The target was PqqA binding protein 2 from Pseudomonas putida: MNLIDRQQALALGRGLRLDWEPRKACHVLLYAGGIIELNASAGWVLELLDGHSTVATVIDRLAQRFPNVPGLEEDVLAFLEVARAKSWIE

The starting design was a 69-residue minibinder: MKSLEELVAELRRSGGKYSEEQAEAVMAALIEAVRSGELSVEEAEMLFAFLFAFDPEKYREFLERLRRQ

A model of the two together, with the target as the first chain:
């Protein structure tokens, strides 16, 4: 089990780019082996990972934008744990 | 009838394993929350996308149903 520290700052994994695909109206994650289509939540979280903002700050910004979503913090942390396991973030 | 919060908590506790019945219940609850004004369309989309982040087919199914409202 890997736990994300709320006080750490995260960024996209080395060699990865986040981009917008207008034909599909979704974010995509570009890597050396291909392209992954992302749903809206993955795109919004990954957009905020700049290597500077802490996880706590990222969660706060999402909560300000989506104030009525129950359990948003739990969702973001769970997503980040999976994304780290897939080497999408570091 | 379980609340949206109860349904979400159940899915989170399941560790990403969910039945079709659970997915349907969450979709129905989110659509009702949008209809009632409890959530915006964007908020409902975001919550569903988080709950099913690694299941793009279920995400597309939800969007189709939401647009039919």
């Amino acid at each position: 089990m890997n736990l994300i520290d709320r006080q750490q700052a995260l960024a996209l994994g080395r060699g990865l780019r986040l981009d917008w695909e207008p034909r599909k109206a979704c974010h995509v994650l570009l890597y050396a082996g291909g392209i992954i289509e992302l749903n809206a939540s993955a795109g919004w979280v990954l957009e905020l990972l700049d290597g500077h903002s802490t996880v706590a700050t990222v969660i706060d910004r999402l909560a300000q934008r989506f104030p009525n979503v129950p359990g948003l913090e739990e969702d973001v942390l769970a997503f980040l744990e999976v994304a780290r396991a897939k080497s999408w973030i570091e | 009838m379980k609340s949206l919060e109860e349904l979400v908590a159940e899915l989170r506790r399941s560790g990403g394993k969910y039945s079709e019945e659970q997915a349907e219940a969450v979709m129905a609850a989110l659509i009702e929350a949008v209809r009632s004004g409890e959530l915006s369309v964007e908020e409902a989309e975001m919550l569903f996308a988080f709950l099913f982040a690694f299941d793009p087919e279920k995400y597309r199914e939800f969007l189709e149903r939401l647009r039919r409202q």

The site on the target combined helices and loops. Trp44, Val45, Leu62, Phe66, Val69, Leu72, Val76 and Phe79 offered hydrophobic surface, while Asn39, Ser41, Arg65, Asn68 and Asp75 offered polar or charged partners. All structures and binding effects here were computed, not observed. The starting design, which had no reliably modelled binding position, served as the first working design.

The first candidate, F54K, gave a predicted gain in affinity. The binder now settled against the target, yet its new Lys54, in a loop, made no lasting contact there, so direct contacts did not explain the gain. This became the working design.

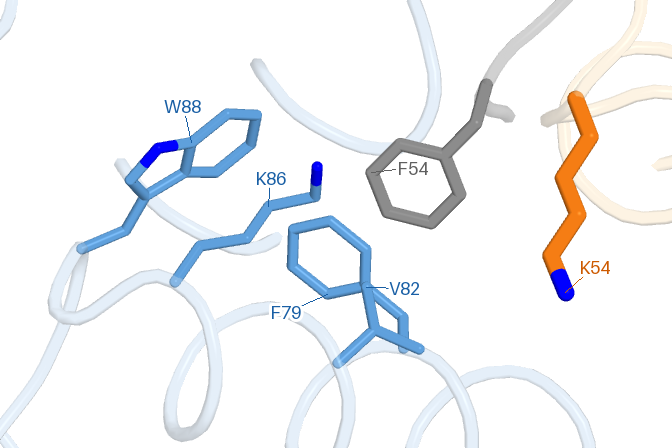
F54K with target Phe79, Val82, Lys86 and Trp88; in close-ups the old side chain is gray, the new one orange and target residues blue. Dashes in these pictures mark polar contacts in a single prediction; the discussion ignores those that don't recur across predictions.

For E42D with R60K, the predicted change in binding was negligible. In helix 3, binder Glu42 had rested against target Trp44 and Phe66 and formed a salt bridge with Arg65. The shorter aspartate kept both aromatic contacts but lost the bridge, while Lys60 in helix 4 only grazed target Glu37. The bridge therefore seemed dispensable. Neither swap was kept.

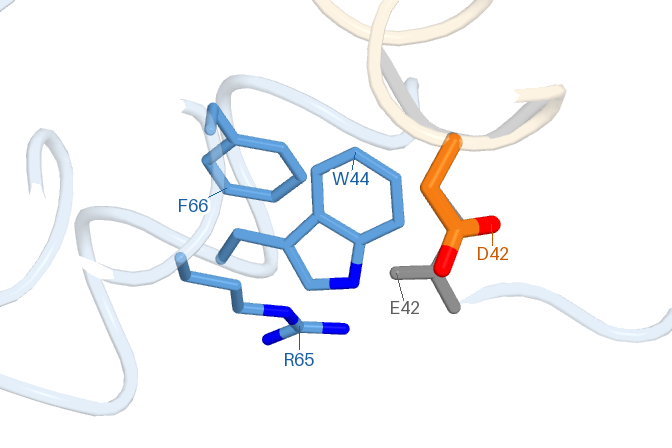
E42D with target Trp44, Arg65 and Phe66.

The E43D candidate was expected to bind more weakly than the working design. Binder Glu43, in helix 3, had lain against target Phe66, Asn68 and Val69, hydrogen-bonding to both the backbone and side chain of Asn68. With aspartate, no dependable complex emerged. The charge was unchanged, so glutamate's extra methylene probably supplied the reach those bonds needed. Glu43 stayed.

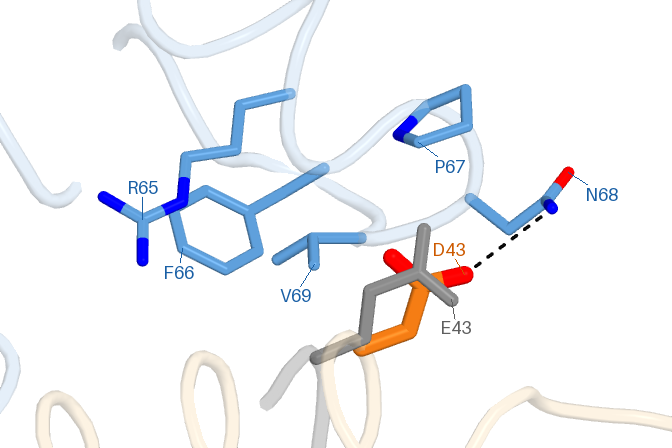
E43D with target Arg65, Phe66, Pro67, Asn68 and Val69.

After A49Y, the binder showed a loss in predicted affinity. Its Ala49, in helix 3, had sat against target Asn39 and Ser41, close enough for its backbone to hydrogen-bond to Asn39. Tyrosine left the binder's placement uncertain, plausibly because so close an approach had no room for a ring. The swap was dropped.

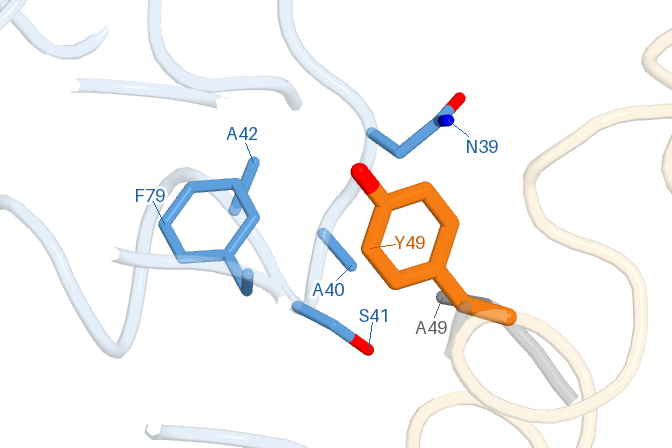
A49Y with target Asn39, Ala40, Ser41, Ala42 and Phe79.

With A49H and F50Y, the binder was expected to bind far less tightly. Histidine again put a ring where alanine had met target Asn39 and Ser41. Next door, binder Phe50 had nestled among target Ser41, Leu72, Asp75 and Val76, where an added hydroxyl might have been costly to bury. No convincing complex formed, and either swap could have been responsible. Both were discarded.

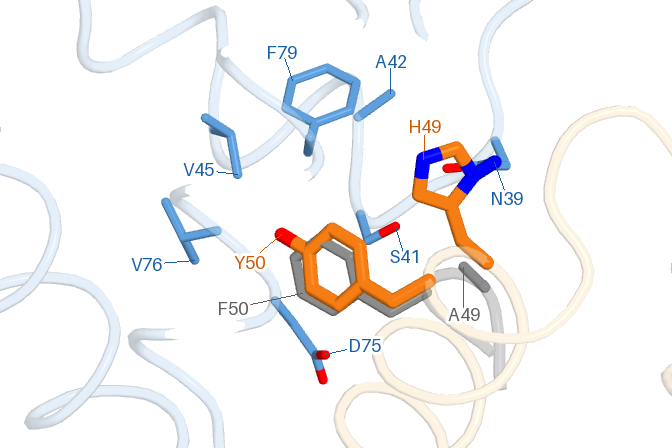
A49H and F50Y with target Asn39, Ser41, Val45, Asp75, Val76 and Phe79.

The computed verdict on R12W was strongly detrimental. From helix 1, binder Arg12 had formed a salt bridge with target Asp75, hydrogen-bonded to the backbone of Pro70 and touched Gly71. Tryptophan lacks arginine's charge and flexible reach, which likely explained why the binder lost its well-defined position. Arg12 was retained.

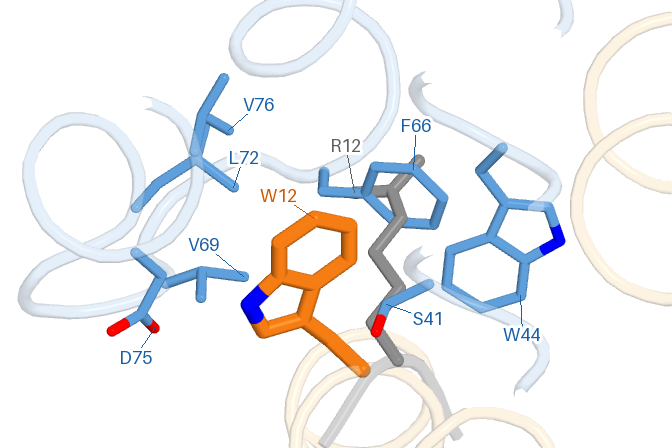
R12W, with the old binder laid onto the new pose, and target residues including Ser41, Trp44, Phe66, Leu72 and Asp75.

Pairing E42H with A49Y led to a large predicted loss of affinity. The binder could not be placed reliably, leaving no clear replacement for the contacts of its Glu42 with target Trp44, Arg65 and Phe66, or of its Ala49 with Asn39 and Ser41. A49Y alone had cost less, suggesting that histidine added a penalty in this pairing. The working design stood.

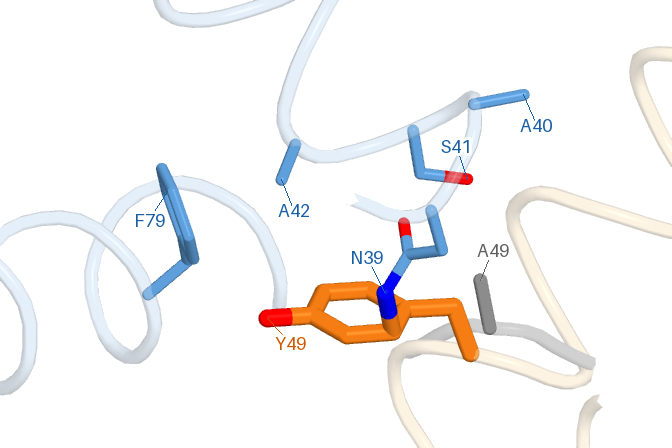
A49Y, one swap of the pair, with target Asn39, Ala40, Ser41, Ala42 and Phe79.

For E5A with A49G, the modelled change in binding was an increase. Binder position 5, in helix 1, had no stable target contact before or after. Gly49 gave up alanine's packing but kept the backbone hydrogen bond to target Asn39, and neighbouring Phe50 gained a backbone hydrogen bond to target Ser41 and contact with Phe79. Removing a methyl group may have let helix 3 sit closer, although neither swap was tested alone. Both entered the working design.

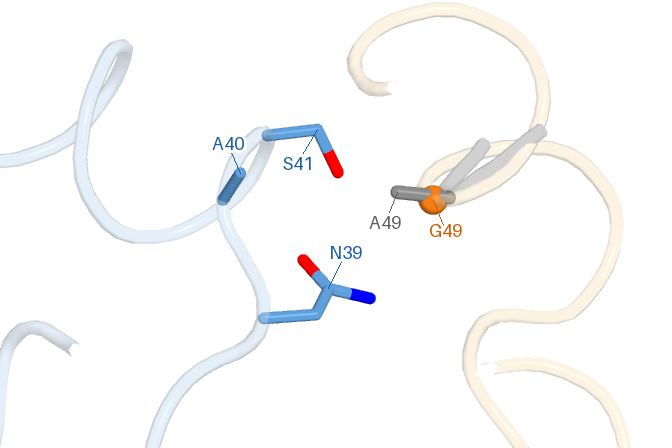
A49G with target Asn39, Ala40 and Ser41.

The candidate carrying S40T and E42D was expected to bind on par with the working design. Binder position 40, in a loop, engaged the target with neither side chain. Asp42 held on to target Trp44 but lost Phe66 and the Arg65 salt bridge. Elsewhere, binder Leu4 met target Pro70 and binder Glu45 met target Ala40, perhaps in compensation. The swaps were set aside.

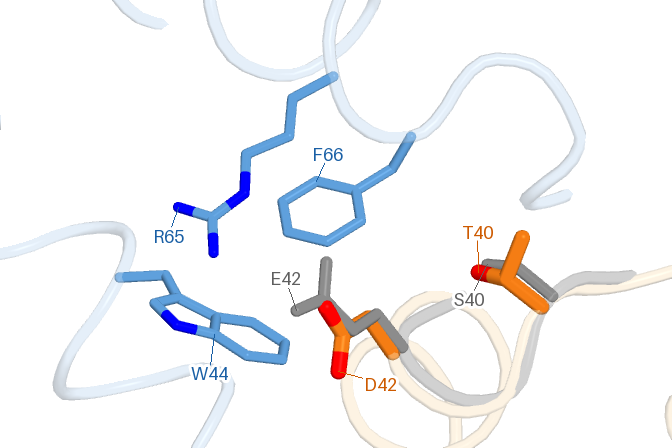
S40T and E42D with target Trp44, Arg65 and Phe66.

After R60K alone, predicted affinity stayed about level. Neither arginine nor lysine at this helix 4 position held a target contact, and the positive charge was preserved, so the interface had little reason to respond. Arg60 remained.

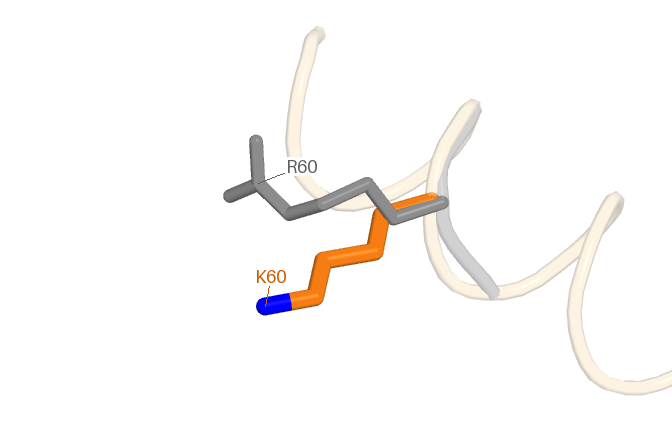
R60K, with no target residue near enough to draw.

With V8A and E42D, the binder was expected to bind much more tightly. Its position 8, in helix 1, made no persistent target contact either way, and Asp42 again kept only target Trp44. Binder Ala5 now reached target Pro70, and binder Glu45 touched target Ala40. Since earlier pairs containing E42D had been neutral, a reasonable guess was that the smaller Ala8 let helix 1 settle differently, but V8A was never isolated. Both swaps were carried forward.

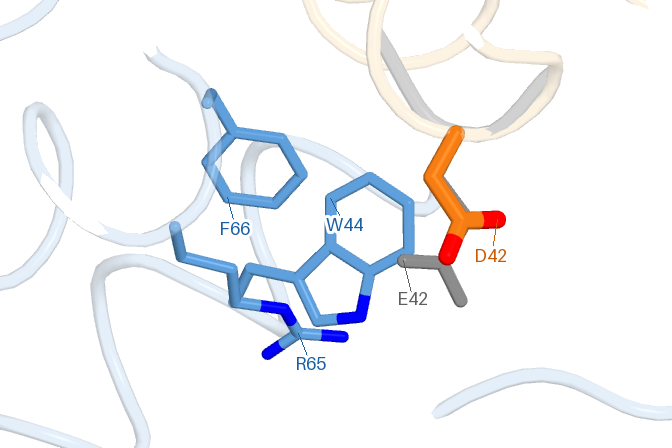
E42D beside target Trp44, Arg65 and Phe66.

The computed verdict on A33K with L66V was that they made little difference. These binder positions, in helices 2 and 4, had no regular contact with the target before or after. Binder Arg12 picked up target Glu74, while binder Glu45 let go of target Ala40. The working design was unchanged.

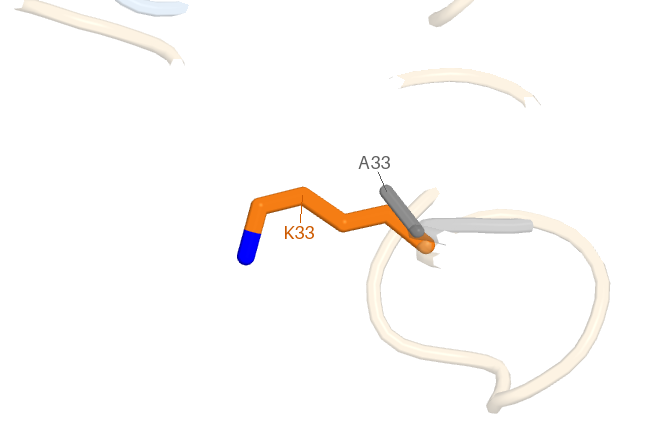
A33K, with no target residue near enough to draw.

E45L brought a predicted gain in affinity. In helix 3, binder Glu45 had touched target Ala40, whereas leucine leaned against Trp44. A branched hydrocarbon suits the broad face of an indole ring and is cheaper to bury than a carboxylate, which probably accounted for the gain. Leu45 joined the working design.

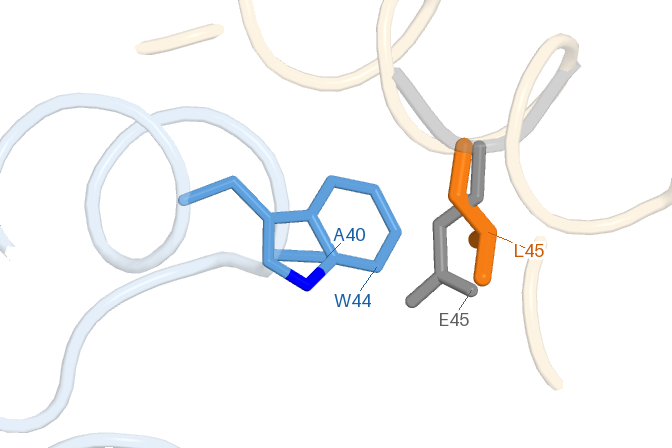
E45L with target Ala40 and Trp44.

For D42I with F50K, the predicted change in binding was a steep decrease. Binder Asp42 had touched only target Trp44, but Phe50 had fitted against Ser41, Val45, Asp75, Val76 and Phe79. The candidate had no trustworthy bound arrangement. Putting a charge into that largely hydrophobic patch was the likelier cause, though isoleucine could have contributed. Neither swap was kept.

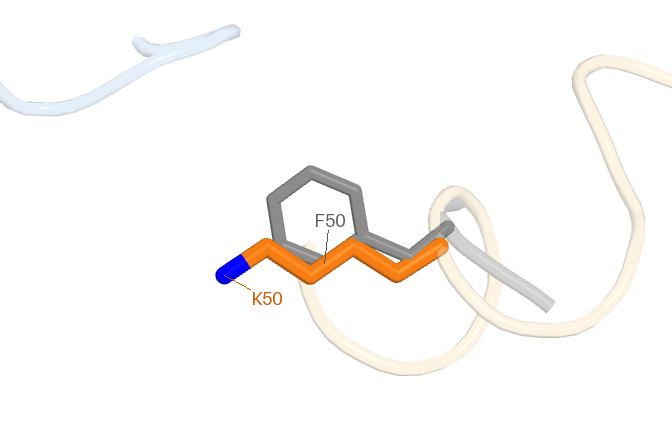
F50K, with the old binder laid onto the new pose and no target residue near enough to draw.

The best design overall carried E5A, V8A, E42D, E45L, A49G and F54K, and was predicted to bind far better than the start, with a confidently modelled interface: MKSLAELAAELRRSGGKYSEEQAEAVMAALIEAVRSGELSVDEALMLFGFLFAKDPEKYREFLERLRRQ

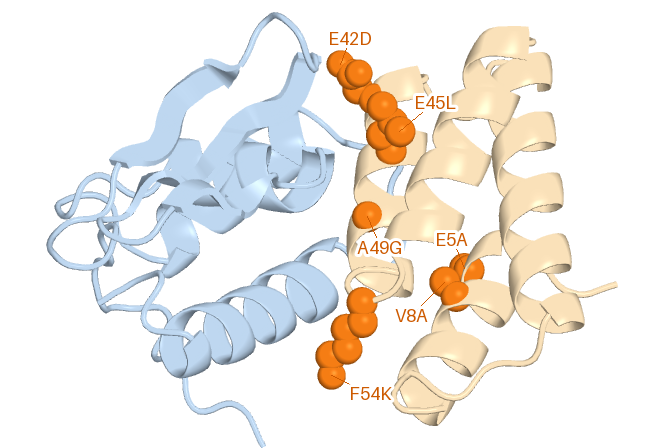
The final complex, with the target pale blue, the binder pale orange and side chains that differ from the start as orange spheres.

The predictions favored a binder whose helix 3 carried most of the interface. Its hydrophobic side chains were Phe50 against target Val45, Val76 and Phe79, Met46 among Trp44, Leu62, Phe66 and Leu72, Leu45 on Trp44, and Leu47 on Val69 and Pro70, though Met46 and Leu47 were never varied. Long polar side chains complemented them, with binder Glu43 reaching target Asn68 and binder Arg12 reaching Asp75 and the Pro70 backbone. Binder Tyr59, also untested, hydrogen-bonded to the backbone of target Ala40.

Small residues were favored at binder position 49, alanines at 5 and 8 accompanied gains, and either acidic residue served at 42. The changes to avoid were shortening Glu43, trading Arg12 for tryptophan and placing a ring at 49. On the weaker evidence of paired swaps, the predictions also disfavored a polar or charged group at 50 and histidine or isoleucine at 42.